Side-chain swaps in a nanobody against a Sphingomonas methylase-domain protein

The site in question is a mostly helical surface where acidic and basic side chains lie among alanines and leucines, with a few loop residues alongside. A binder has to cover the nonpolar patches while leaving the neighbouring charges either a partner or access to water. The target is a ribosomal RNA adenine methylase transferase N-terminal domain-containing protein from Sphingomonas, and the binder is a 120-residue nanobody.

Target sequence: MSGPVNDWLNFVQRMARNPRAIGAISPASAALAETMAAQVDFSAPGRVLELGPGTGAVTKALIRRGMGTEKVVAIEADATFARLLRGRFPGLDVVEGDATDARRLERLGPFSAIISSLPLLNFPNHERVALVRELLRLVPPGAPFVQYSYGVKPPLPRSADLKVTLAARVWRNLPPARIWLFQTRGADALETERVWEKVG

Starting nanobody: EVQLLESGGGEVQPGGSLRLSCAASGFTISDKWTSWYRQAPGKQREWVSVIGVLGGTYYAESVKGRFTISRDNAKNTLYLQMSSLRAEDTAVYYCAKLTASMSGTGKDYWGQGTLVTVKP

Predicted complex (target, then binder):
């Protein structure tokens, strides 16, 4: 049976046998997952919204740092992965759904942060920007959207109302990964009123 | 069955205004990302604007400040208010319901388009 824990254990065993070869090799998902989870303030009110957890490497780090499952809600579109996550993490609130279904996600709030394993680089730039900005409406101003990528460039452009910060480089990952924070200031805070509800 | 029907196109002088409408059926527009695209003769279809489920509005740089996307949930209708129109805005405008599902199983739906002509 292969999985993130088994991969981590295999890496550690190889380190013990061949220390000199290890400088560039790390348990990819463990180091990245821990550094991702470290960007989240679990003392803030609200749950952490995890997007696209897959098999749960980042999920595991979030649960450990949140001291249980109560502070995390995971959104997974794949029914097989959703079932796997529920089995691996009893008590975890796993919602089978699409991250673009923001109305449904809004009802699961409030959220203190978003952490994402979505493959944003597979989206056209305008779709990435729109999606991230819409999802940031689910958290208070200044709360982070935590995203990793393998690209050398920021996955989103900076703008006056969207702060894009390189939070960490994870060299103990193959390939090395970058962790980005996306944050808004006020203007994109969660808003429930729609302009057209007043105009026919 | 998902259907999108655009209307409101026509001829307009430079600097003029038009409002495009897109009547949606088969889904609730407030629950989905709905967008405007356009295609000028001989060019690739390009994104114009999108409105998110929570009401956030987003625009291509070429139209920002001149176009306004909105929707009327009671009428299940998406709108594009266009102002300060220029010759380069001449195109067939399409309404779209696009799926950004991470599973890749969603289907994109497009209207038949409405022509906007800005006369030189």

Every structure and binding outcome here comes from computation rather than experiment. Numbering runs sequentially along each chain and follows no antibody scheme. Each variant makes one swap in the current lead, the best design so far, which at first is the starting nanobody.

The first variant swaps Val50 to Asn in the binder's CDR2, where the valine only grazes target Ala130. This binder is predicted to hold the target about as tightly as the current lead, so valine stays. The asparagine brushes target His126 and Glu127, and the pose shifts, with binder Trp33 and Met102 exchanging some contacts for others. The gains and losses may simply cancel.

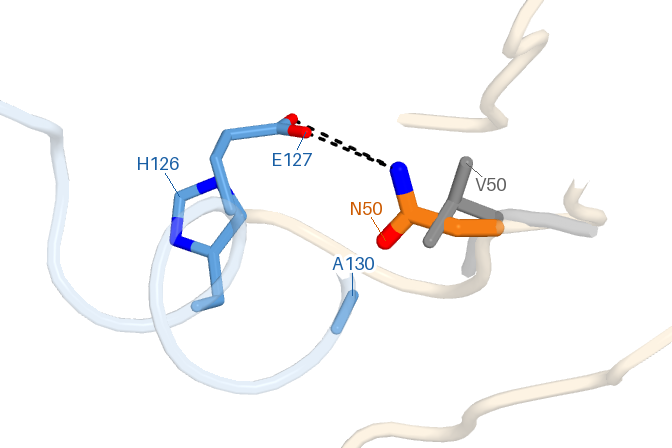
Val50 to Asn, with the old side chain in gray, the new one in orange, and target His126, Glu127 and Ala130 in blue. Here and below, any dashes link polar atoms that lie close in one sampled model; the discussion ignores those that don't recur across predictions.

In CDR3, Gly106 to Arg replaces a residue with no steady target contact. Predicted affinity after the swap stands far above that of the current lead, and this variant takes its place. The arginine forms a salt bridge with target Glu127, probably because its long, positive side chain reaches a carboxylate that glycine leaves unpaired.

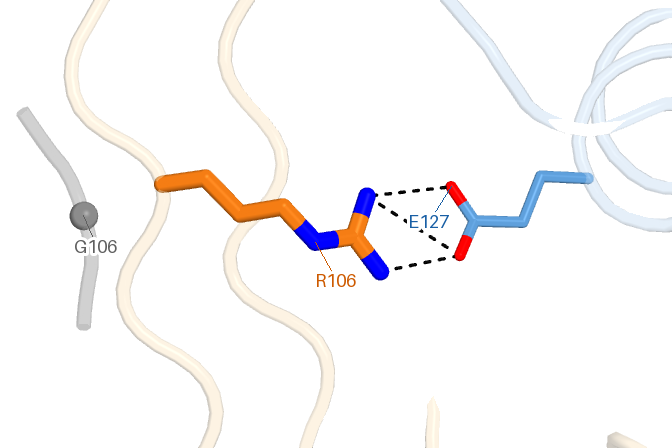
Gly106 to Arg near target Glu127, with the old binder laid onto the new pose.

Tyr58 to Asn alters a CDR2 residue that lies against target Ala130 and Arg133 and hydrogen-bonds to both the backbone and side chain of Glu134. For this variant, the computed strength of binding shrinks sharply. Asparagine only skims target His126, Val129 and Arg133, the pose moves, and binder Leu54 loses target Glu106 and Leu138. The small amide likely lacks the reach and surface to stand in for the phenol.

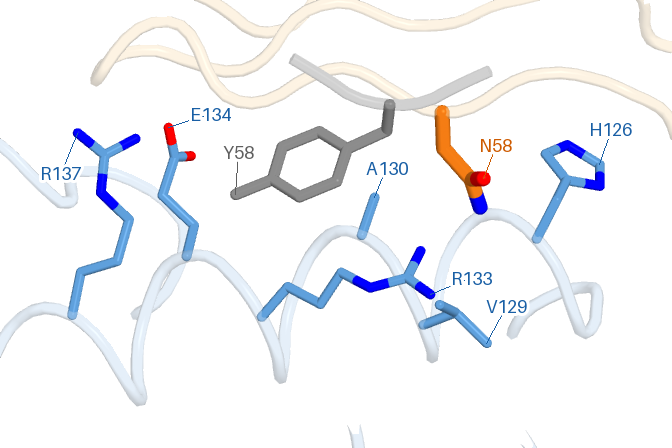
Tyr58 to Asn, shown with target residues including Ala130, Arg133 and Glu134.

Asp108 to Tyr changes a CDR3 residue that has no consistent partner on the target. There is reason to expect that the swap makes binding neither stronger nor weaker, and it is not kept. The tyrosine hydrogen-bonds to target Glu127, and binder Arg106 gains contact with target Pro124. Another bond to an already paired glutamate may add little.

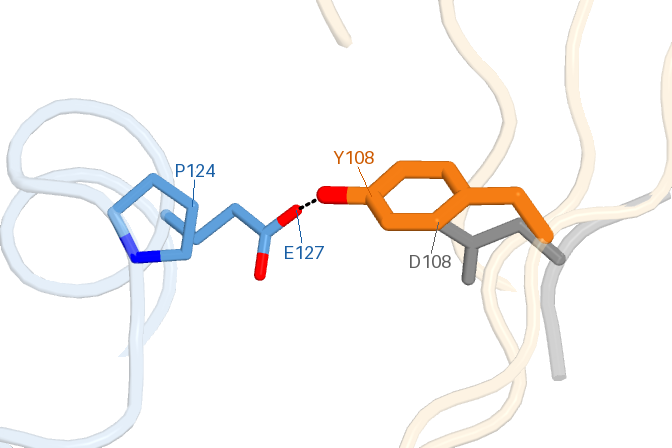
Asp108 to Tyr near target Pro124 and Glu127, with the old binder superimposed on the new pose.

Arg106 to Tyr puts an aromatic ring where the binder has its salt bridge to target Glu127. The computed verdict is greatly reduced binding. No reliable pose emerges, so the tyrosine's contacts cannot be described. Losing the charge pair is a plausible cause, perhaps compounded by a poor fit for the rigid ring.

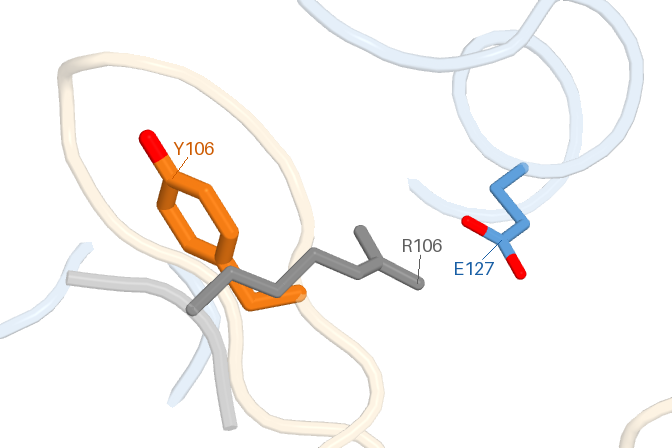
Arg106 to Tyr, shown with target Glu127.

Gly56 to Lys adds a side chain in CDR2, where the glycine lightly touches target Glu134 and Arg137. This binder is predicted to hold the target far more loosely than the current lead. It cannot be placed on the target with confidence, which leaves the reason uncertain. The loop may need glycine's small size or backbone freedom, or lysine may be repelled by target Arg137.

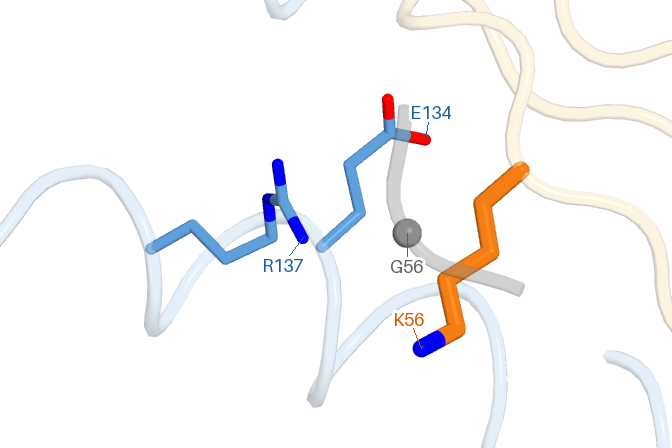
Gly56 to Lys, shown with target Glu134 and Arg137.

Tyr58 to Arg returns to the binder ring that rests on target Ala130 and Arg133 and bonds to Glu134. Modelled affinity after the swap stands far below that of the current lead. The arginine lies against target Val129 and Ala130 but brings its positive charge close to Arg133. The pose shifts, and binder Leu54 again loses target Glu106 and Leu138. Repulsion may contribute, but neutral asparagine fares similarly, so the shared cause is probably the loss of tyrosine's ring and hydrogen bonds.

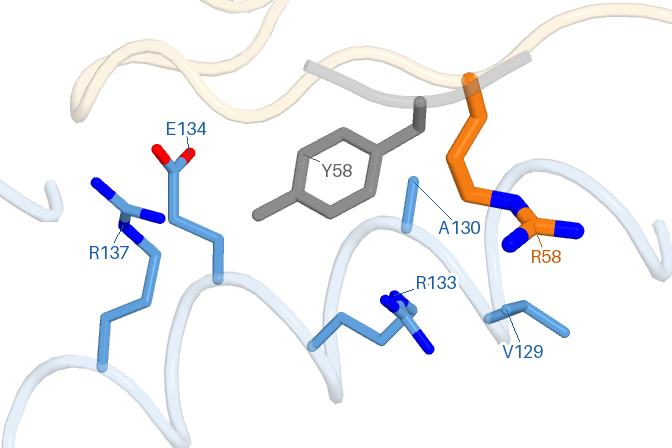
Tyr58 to Arg among target Val129, Ala130, Arg133, Glu134 and Arg137.

Ala100 to Ile enlarges a CDR3 residue that sits against target Phe123. For this variant, the predicted strength of binding grows, and it becomes the current lead, with Arg106 carried along. Isoleucine still meets target Phe123, also contacts Glu127, and makes a backbone hydrogen bond to target Thr100. The branched side chain likely fills more space and may steady the loop.

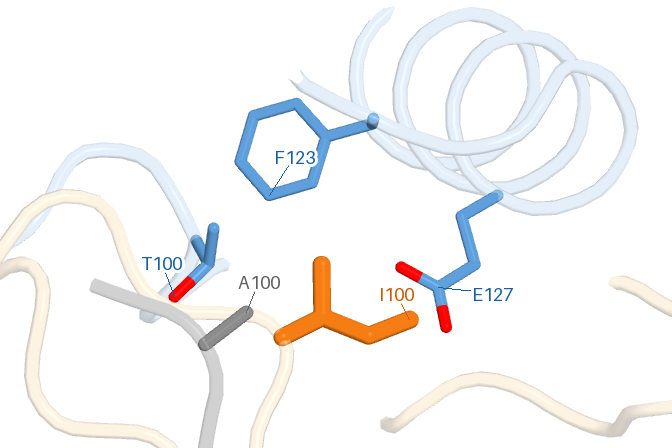
Ala100 to Ile beside target Thr100, Phe123 and Glu127.

Next door, Ser101 to Asn replaces the binder's hydrogen-bond partner for target Asp98. There is reason to expect that this makes binding weaker. Asparagine makes only glancing contact with that aspartate, and the backbone bond from binder Ile100 to target Thr100 disappears. Both side chains can donate hydrogen bonds, so serine's advantage is probably one of length and geometry.

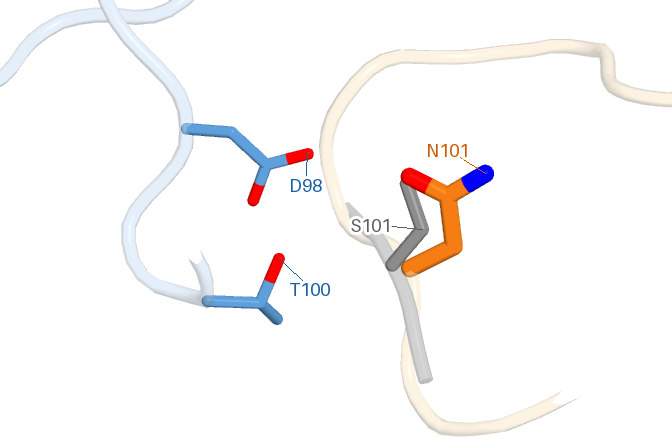
Ser101 to Asn, shown with target Asp98 and Thr100.

Arg106 to Ser puts a small polar residue in place of the binder's salt bridge to target Glu127. The predicted verdict is reduced binding. Serine finds no lasting contact, and binder Ile100 also loses touch with the glutamate. Glycine, tyrosine and serine all trail arginine here, which points to the value of a positive charge with long reach.

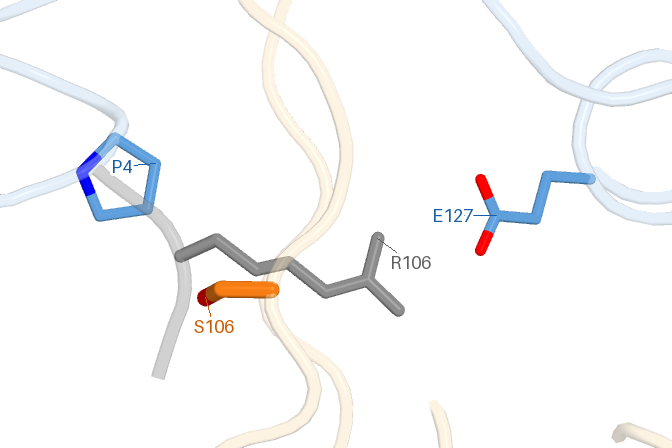
Arg106 to Ser, shown with target Pro4 and Glu127.

Ile100 to Phe changes the binder residue that contacts target Phe123 and Glu127 and has a backbone bond to target Thr100. In the model, this binder holds the target much as the current lead does, so isoleucine stays. The ring rests on target Thr100 and Glu127, without the Phe123 contact or the hydrogen bond, while binder Gly56 gains a backbone bond to target Glu134. The trade appears roughly even.

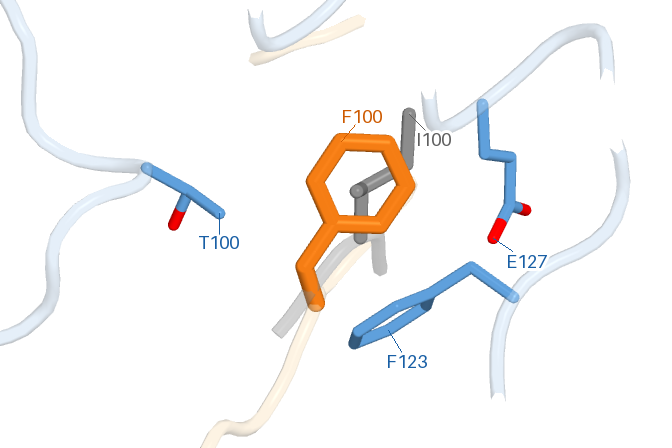
Ile100 to Phe beside target Thr100, Phe123 and Glu127.

Val50 to Ala trims the CDR2 residue that just brushes target Ala130. Computed affinity after the swap stands far below that of the current lead. Alanine has no steady contact, and the pose shifts. Binder Trp33, Gly56 and Tyr58 gain contacts, but CDR3 loses its hydrogen bonds to target Thr100 and Asp98. Since asparagine, close to valine in size, is tolerated in the starting design, this position may need enough bulk to support its neighbours.

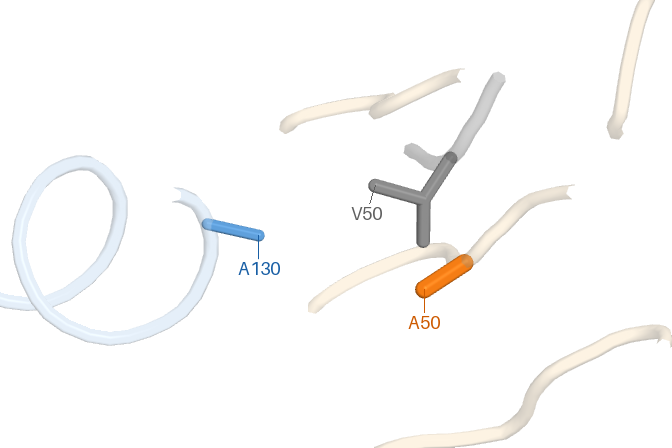
Val50 to Ala, shown with target Ala130.

Leu98 to Tyr alters a CDR3 residue in faint contact with target Glu127. For this variant, the modelled strength of binding shrinks. Tyrosine presses more fully against the glutamate, but binder Ser101 loses its hydrogen bond to target Asp98. The larger ring may nudge the loop out of place, costing more than the added contact returns.

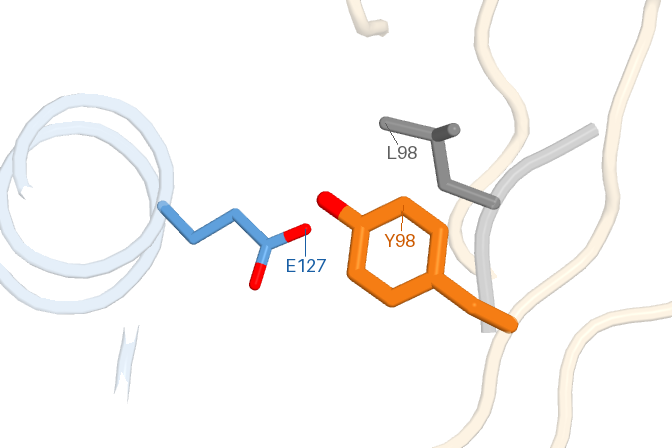
Leu98 to Tyr, shown with target Glu127.

In CDR1, Trp33 to Leu replaces an indole that covers target Ala130, Leu131 and Glu134. There is reason to expect that the swap makes binding weaker. Leucine scarcely reaches the latter two, although binder Val50, Val53 and Leu98 pick up contacts elsewhere. This patch seems to call for a broad side chain as well as a nonpolar one.

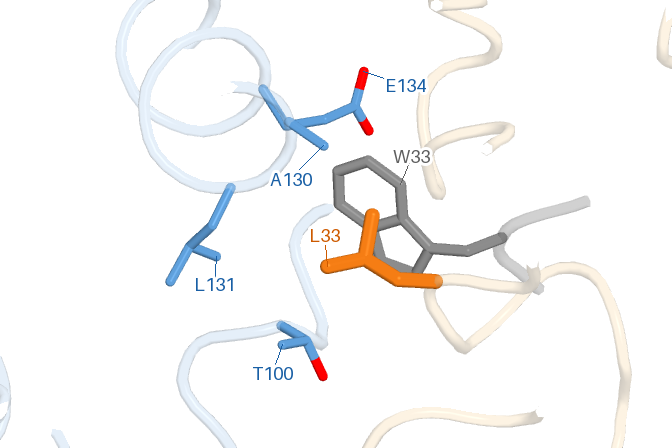
Trp33 to Leu, shown with target Thr100, Ala130, Leu131 and Glu134.

Val53 to Pro changes a CDR2 residue that leans on target Arg103 and makes a backbone hydrogen bond to Glu134. The computed verdict is improved binding, and the variant becomes the current lead. Proline sits against target Ala102 and Glu134, with a backbone bond to Arg103. Binder Asp31 and Leu54 now contact that arginine, and binder Gly55 gains a backbone bond to target Glu134. Backbone bonds from binder Ser30 to target Arg103 and from binder Leu54 to target Arg137 are lost. Proline restricts backbone rotation and may hold the loop in a shape that suits this surface.

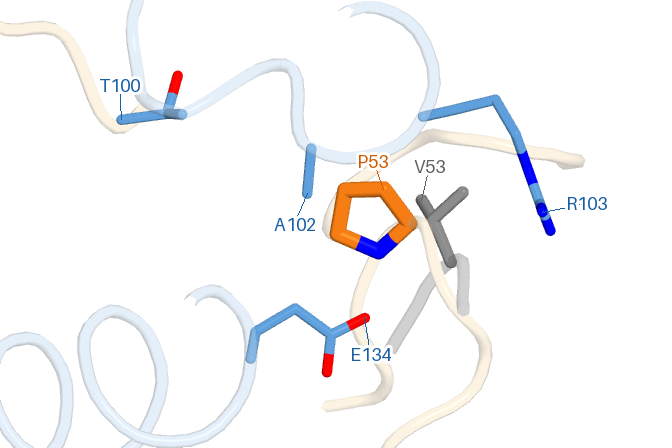
Val53 to Pro among target Thr100, Ala102, Arg103 and Glu134.

Ser103 to Tyr enlarges a CDR3 residue with no stable target contact. This binder is predicted to hold the target about as tightly as the current lead, so serine stays. The tyrosine reaches target Ala77, but binder Asp31 no longer packs against target Arg103, and binder Trp33 loses its hydrogen bond to the backbone of target Thr100. The new contact outside the main site may only offset those losses.

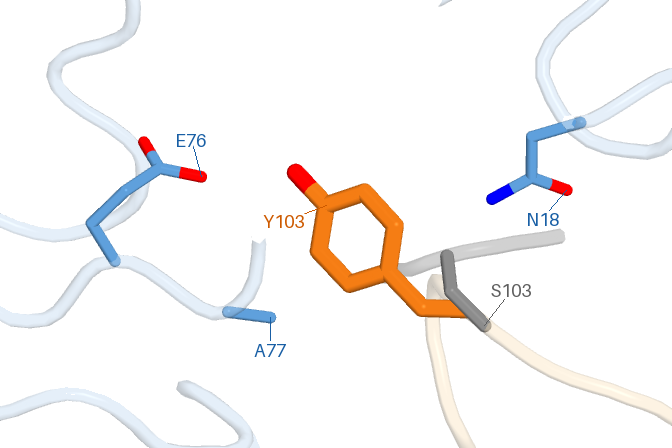
Ser103 to Tyr, shown with target Asn18, Glu76 and Ala77.

The best design of the series carries Gly106 to Arg, Ala100 to Ile and Val53 to Pro. It is predicted to bind far better than the starting nanobody, and its interface is modelled with confidence.

Final nanobody: EVQLLESGGGEVQPGGSLRLSCAASGFTISDKWTSWYRQAPGKQREWVSVIGPLGGTYYAESVKGRFTISRDNAKNTLYLQMSSLRAEDTAVYYCAKLTISMSGTRKDYWGQGTLVTVKP

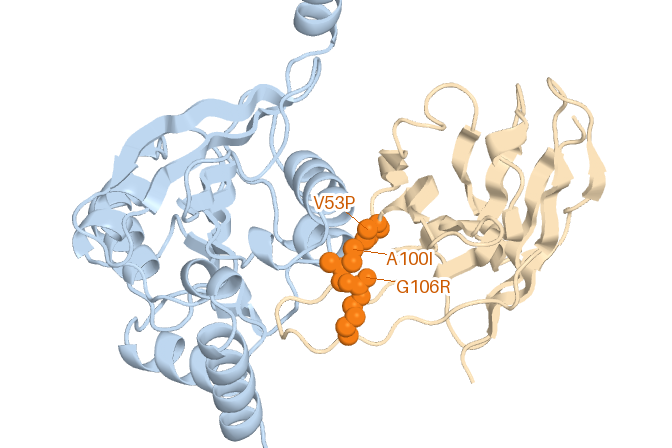
The whole final complex, with the target in pale blue, the binder in pale orange, and the side chains that differ from the start as orange spheres.

The predictions favor a binder that surrounds target Glu134 with CDR1 and CDR2. That means a broad aromatic at binder position 33, a tyrosine at 58 to supply both packing and hydrogen bonds, and a proline at 53. Binder Leu54, never itself swapped, spreads across the helical surface and joins Gly55 and Gly56 in offering backbone hydrogen bonds to the glutamate. In CDR3, they favor arginine at 106 to pair with target Glu127, a bulky nonpolar residue such as isoleucine or phenylalanine at 100, and a short hydroxyl at 101 for target Asp98.

The changes to avoid in the binder, on these predictions, are removing the charge at 106, replacing Tyr58, shrinking Trp33 or Val50, and putting lysine at 56, tyrosine at 98 or asparagine at 101. Tyrosines at 103 and 108 add contacts without a computed gain, so the predictions favor a close fit around target Glu127 and Glu134 over extra contacts for their own sake.